The target is a DUF1799 domain-containing protein from Ascidiaceihabitans, possibly a single domain of it. Its site combines a largely hydrophobic helical surface with an N-terminal strand.

Target sequence: MIVWAEHIPAFHAFLAVCGQWRAFEVDGRIVPIALDYTAARAGLKLAGIKIKPKVWADLQTIELAALKAMREKLK

Starting nanobody, numbered sequentially along the chain: QVQLVESGGGPVEAGGSLRLSCAASGRTDSIHAMAWFRQAPGKEREFLSVLLLEYNIISIADSVKGRFTMSRDPAKITVYLQMNGLKPEDTAVYYCAALRSPNYYGAVKPERYDDWGQGTQVTVSS

The nanobody binds mainly through CDR2, with CDR3 alongside. All structures and binding effects here are computed; none of these binders has been made or assayed. Every edit is to the nanobody, and each variant is built on and compared with the current lead, initially the starting design.

## Variant 1: Ser59Gln

Ser59Gln, in CDR2, sharply reduces predicted binding. The serine lies against the target's Phe11, and the variant cannot be docked reliably. A longer polar side chain may be hard to bury beside that ring.

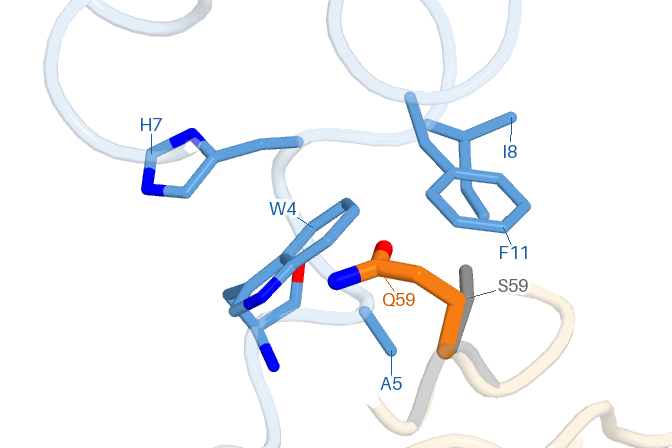
Ser59Gln overlaid on the lead's pose near target Ile8 and Phe11, with the old side chain gray, the new one orange and target residues blue. Only one of the repeated predictions is pictured each time, with dashes for its possible hydrogen bonds; the text follows the consensus of the predictions, so the two can differ.

## Variant 2: Tyr55Ile and Ser59Asn

With Tyr55Ile and Ser59Asn, both in CDR2, predicted affinity decreases steeply. Tyr55 touches target Phe14, Cys18, Trp21, Ala66 and Met70, and hydrogen-bonds to Trp21 and the Cys18 backbone. Isoleucine probably cannot fill that space, while asparagine puts an amide beside target Phe11. No dependable model emerges, and either edit could be responsible.

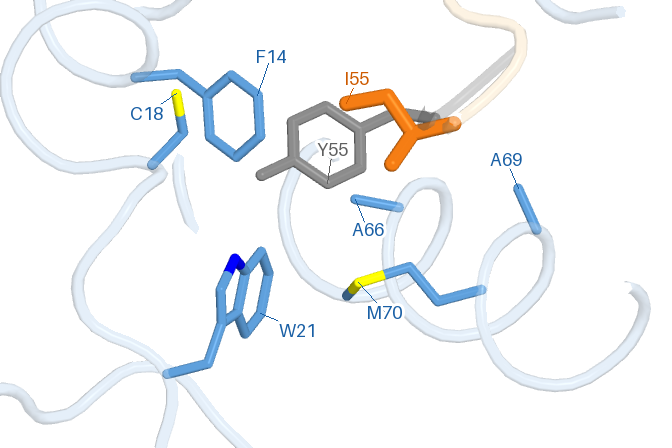
Tyr55Ile overlaid on the lead's pose among target Phe14, Cys18, Trp21 and Met70.

## Variant 3: Ile58Tyr

Predicted binding is reduced by Ile58Tyr in CDR2. Ile58 runs along the target's N-terminal strand, touching Met1 and Val3 and pairing backbone to backbone with Ile2. The variant's placement is uncertain; the ring may disturb this particular strand arrangement.

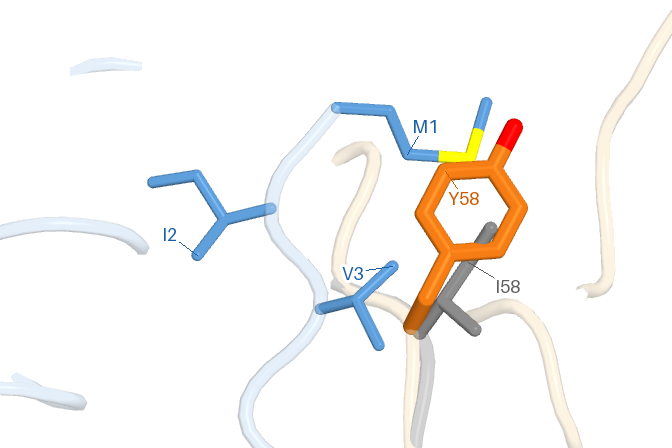
Ile58Tyr overlaid on the lead's pose beside target Met1, Ile2 and Val3.

## Variant 4: Ile57Thr

Ile57Thr, also in CDR2, brings a large decrease in predicted affinity and leaves the binding mode unresolved. Ile57 sits among target Trp4, Phe11, Phe14 and Ala66. Threonine keeps the branching but is smaller and carries a hydroxyl, probably a poor trade in such nonpolar surroundings.

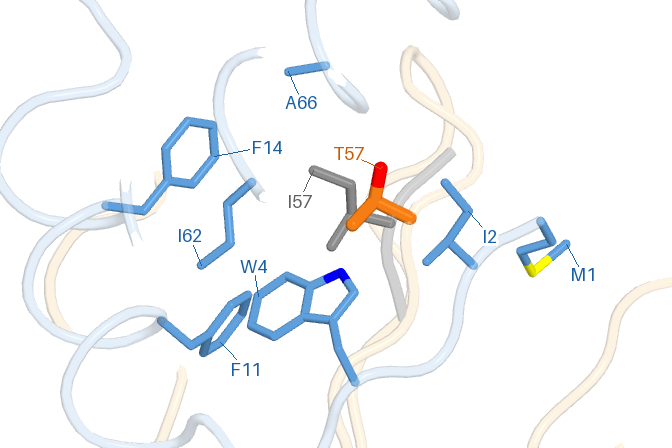
Ile57Thr overlaid on the lead's pose near target Trp4, Phe11, Phe14 and Ala66.

## Variant 5: Glu54Leu and Ser59Met

Glu54Leu and Ser59Met together improve predicted binding, and this CDR2 variant becomes the current lead. Met59 keeps the contact with target Phe11 and reaches Val3, suggesting that length helps here when it is nonpolar. Leu54 gives up the glutamate's backbone hydrogen bond to target Lys73 and only grazes Ala69, Met70 and Lys73.

The strand pairing also shifts, with binder Ile58 bonding to the target's Val3 backbone instead of Ile2, and binder Leu52 loses target Phe14. Neither edit can be credited alone.

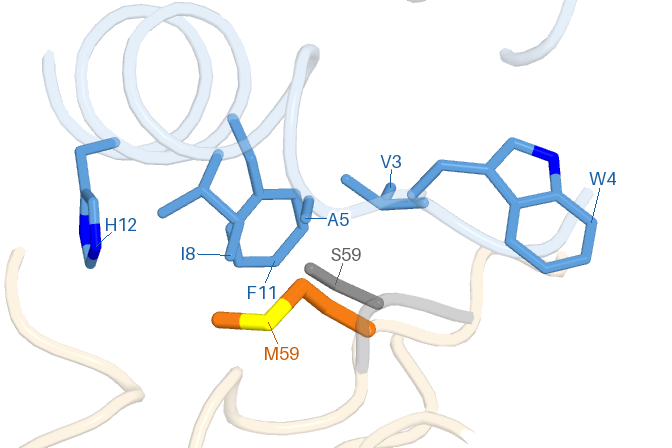
Ser59Met near target Val3, Ile8 and Phe11.

## Variant 6: Leu54Ile and Tyr104Ile

Predicted binding is essentially unchanged with Leu54Ile and the CDR3 edit Tyr104Ile, so the lead stands. Ile54 settles against target Met70, and Ile104 adds target Leu15 to the tyrosine's Cys18 contact. Binder Met59 also reaches target Ile8, yet the added contacts bring no evident benefit.

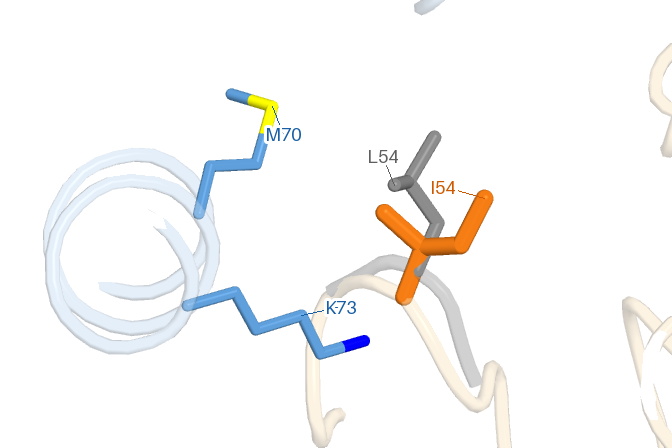
Leu54Ile beside target Met70 and Lys73.

## Variant 7: Tyr55Leu and Ile57Val

Predicted affinity decreases heavily with Tyr55Leu and Ile57Val, and no trustworthy complex is found. Both stay hydrophobic but shrink, removing the ring beside target Trp21 and trimming the side chain against Phe11 and Ala66. Hydrophobicity without enough volume seems insufficient, though the two effects cannot be separated.

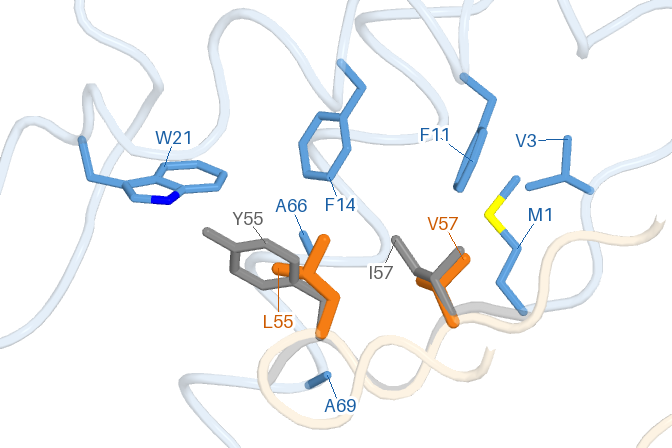
Tyr55Leu and Ile57Val overlaid on the lead's pose near target Phe11, Phe14, Trp21 and Ala66.

## Variant 8: Ile58Met and Tyr105Pro

Combining Ile58Met with Tyr105Pro in CDR3 increases predicted affinity, and both edits carry forward. Met58 does what isoleucine did in the lead, pairing with the backbone of target Met1 and Val3 and resting on Ile2. Pro105 trades the tyrosine's contact with target Ala16 for Leu15, and may stiffen the loop.

Binder Leu52, Leu54 and Tyr104 also gain contact with target Phe14, Met70 and Leu15, respectively, so the benefit may come from a closer overall fit.

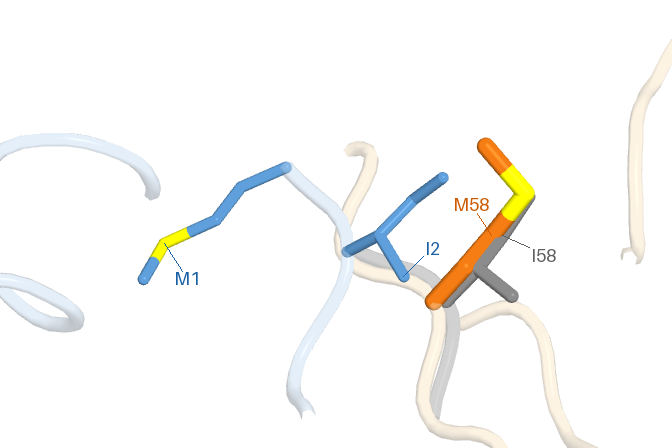
Ile58Met beside target Met1 and Ile2.

## Variant 9: Val50Tyr and Tyr104Asn

Predicted binding is greatly reduced when Val50Tyr in CDR2 is paired with Tyr104Asn. Tyr50 still meets target Phe11, but Asn104 loses target Cys18 and only brushes Leu15. Binder Lys65, Pro105 and Val108 lose target Ala5, Leu15 and His12, respectively, and binder Arg72 approaches the similarly charged target Lys73. Extra bulk at 50, lost nonpolar surface at 104, or both may unseat the nanobody.

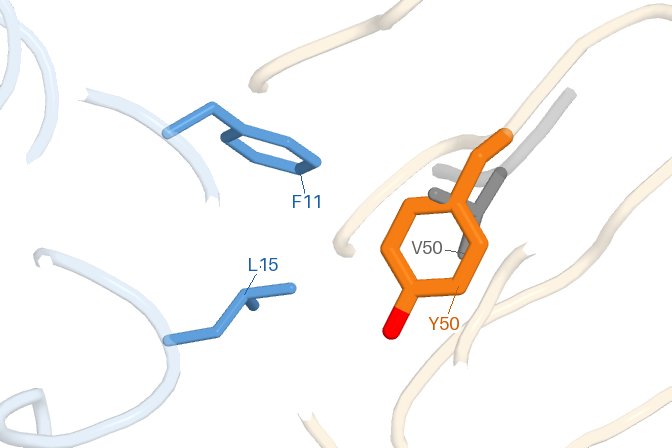
Val50Tyr near target Phe11 and Leu15.

## Variant 10: Ile57His and Val108Gly

Ile57His with Val108Gly in CDR3 causes a steep decrease in predicted affinity. Histidine brings a polar ring to the spot between target Phe11, Phe14 and Ala66, while glycine removes the side chain touching target His12. Either could be costly, and the modelled complex is too uncertain to tell.

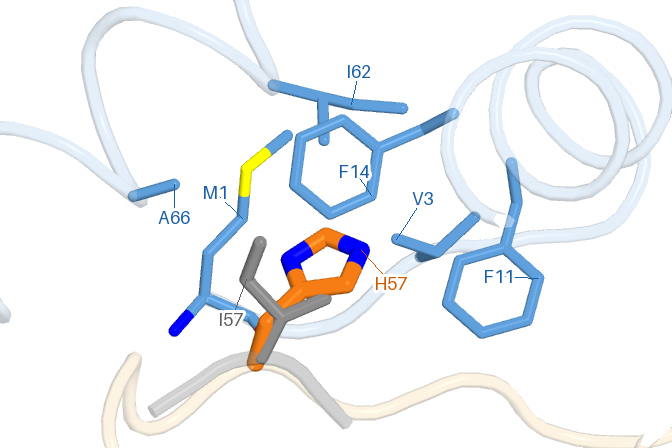
Ile57His overlaid on the lead's pose near target Phe11, Phe14 and Ala66.

## Variant 11: Leu54Ile and Tyr104Phe

Leu54Ile and Tyr104Phe reduce predicted binding. Phe104 keeps the tyrosine's contacts with target Leu15 and Cys18, while Ile54 sits more loosely on target Met70 than leucine does. Isoleucine did meet Met70 in variant 6, however, so its fit seems to depend on context, and the missing hydroxyl at 104 may also matter.

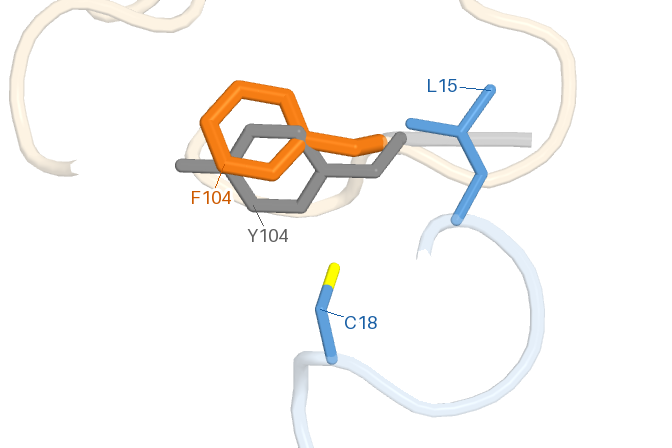
Tyr104Phe beside target Leu15 and Cys18.

## Variant 12: Leu52Met and Tyr55Lys

For the CDR2 edits Leu52Met and Tyr55Lys, predicted binding is severely reduced, with no credible docking. Leu52 touches target Phe11, Phe14 and Leu15, and methionine changes that shape. Lysine replaces the ring beside target Trp21 with a flexible, charged chain, which is likely expensive to bury.

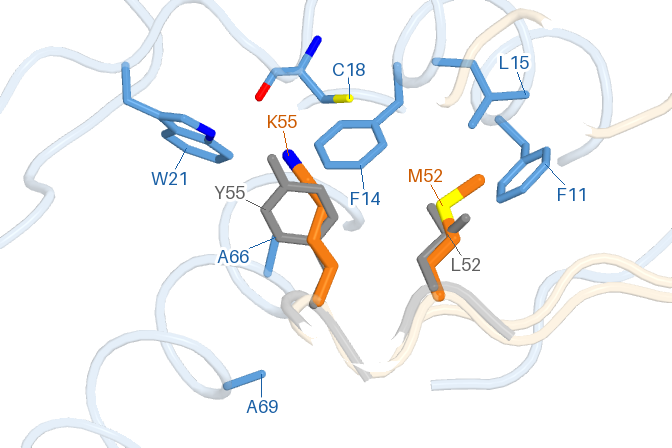
Leu52Met and Tyr55Lys overlaid on the lead's pose near target Phe11, Phe14, Leu15 and Trp21.

## Variant 13: Leu52Met and Met59Ile

Leu52Met with Met59Ile decreases predicted affinity sharply, and the placement is again doubtful. In the lead, Met59 spans target Val3, Ile8 and Phe11, which the shorter, branched isoleucine may not manage. Leu52Met is shared with variant 12, making it suspect, but it is never tested alone.

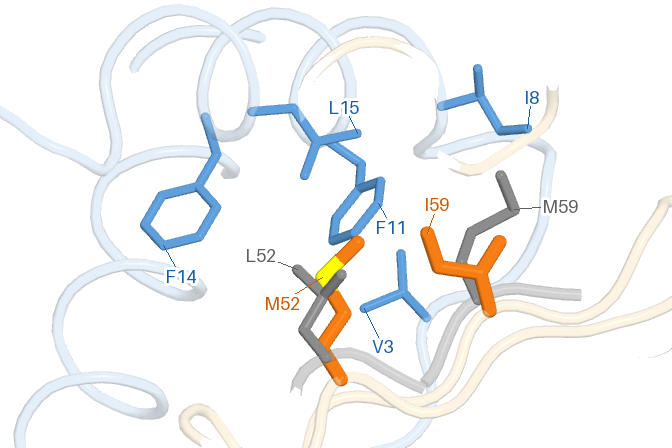
Leu52Met and Met59Ile near target Val3, Ile8, Phe11, Phe14 and Leu15.

## Variant 14: Leu54Met and Met58Tyr

Leu54Met and Met58Tyr leave predicted binding about the same, and neither is kept. Met54 still touches target Met70, and Tyr58 preserves the backbone bonds to target Met1 and Val3 and the contact with Ile2. Tyrosine at 58 was unfavorable in variant 3; perhaps the shifted strand pairing now accommodates it.

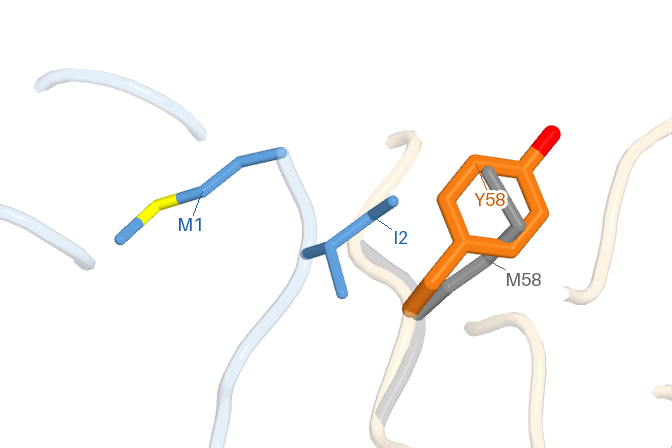
Met58Tyr beside target Met1 and Ile2.

## Variant 15: Leu53Ala and Pro105Ile

Predicted affinity decreases with Leu53Ala in CDR2 and Pro105Ile. Ala53 retains the backbone hydrogen bond to target Lys73, but Ile105 only skims target Leu15. Binder Leu52, Ile57 and Lys65 lose target Phe14, Ala66 and Trp4, respectively, although binder Asp62 gains target Ile8. Either edit might loosen the fit by altering its loop.

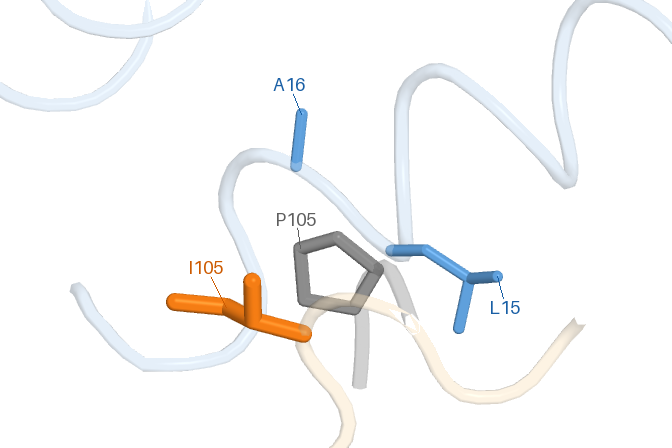
Pro105Ile beside target Leu15 and Ala16.

## Variant 16: Tyr55Phe

Tyr55Phe improves predicted binding and becomes the current lead. The ring keeps its contacts with target Phe14, Cys18, Trp21, Ala66 and Met70, while the hydrogen bonds to Trp21 and the Cys18 backbone disappear. This edit stands alone, so the gain belongs to removing the hydroxyl. Those bonds may not have repaid the cost of burying a polar group.

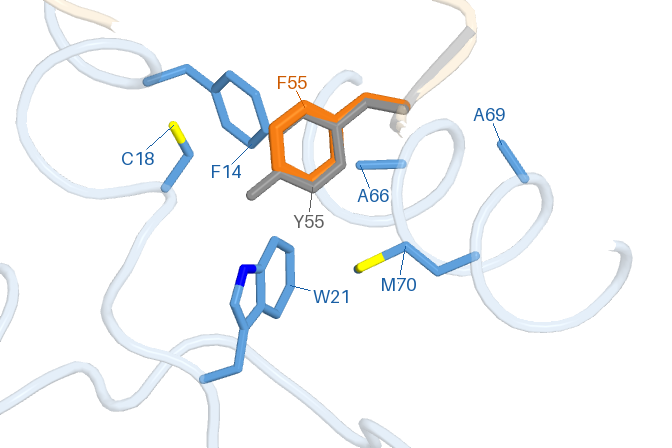
Tyr55Phe among target Phe14, Cys18, Trp21, Ala66 and Met70.

## The final design and what the target favors

Variant 16 is the best design overall, carrying Glu54Leu, Tyr55Phe, Ile58Met, Ser59Met and Tyr105Pro. Its predicted affinity is far higher than the starting design's, though the interface is modelled with only moderate confidence.

Final sequence: QVQLVESGGGPVEAGGSLRLSCAASGRTDSIHAMAWFRQAPGKEREFLSVLLLLFNIMMIADSVKGRFTMSRDPAKITVYLQMNGLKPEDTAVYYCAALRSPNYPGAVKPERYDDWGQGTQVTVSS

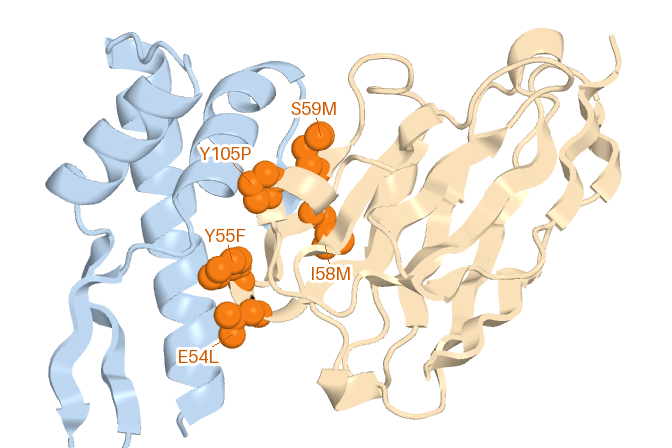
The final complex, with the target pale blue, the binder pale orange and side chains that differ from the start as orange spheres.

The predictions favor a well-fitted hydrophobic CDR2. Binder position 55 does best with phenylalanine beside target Phe14 and Trp21, and 57 with isoleucine against target Phe11, Phe14 and Ala66. Leucine at 52 and methionine at 59 cover target Phe11 from neighboring positions, with valine at 50 alongside. Position 58 supplies backbone pairing with the target's N-terminal strand and, like 54 near target Met70, tolerates some variety.

In CDR3, the favored set is Tyr104 and Pro105 over target Leu15, with Val108 against target His12, though this evidence comes entirely from paired edits.

The predictions argue against polar replacements at binder positions 57 and 59, and against giving up the ring at 55. Even hydrophobic substitutions can fare badly when they change size or branching, and at 55 a plain ring is favored over one that adds hydrogen bonds.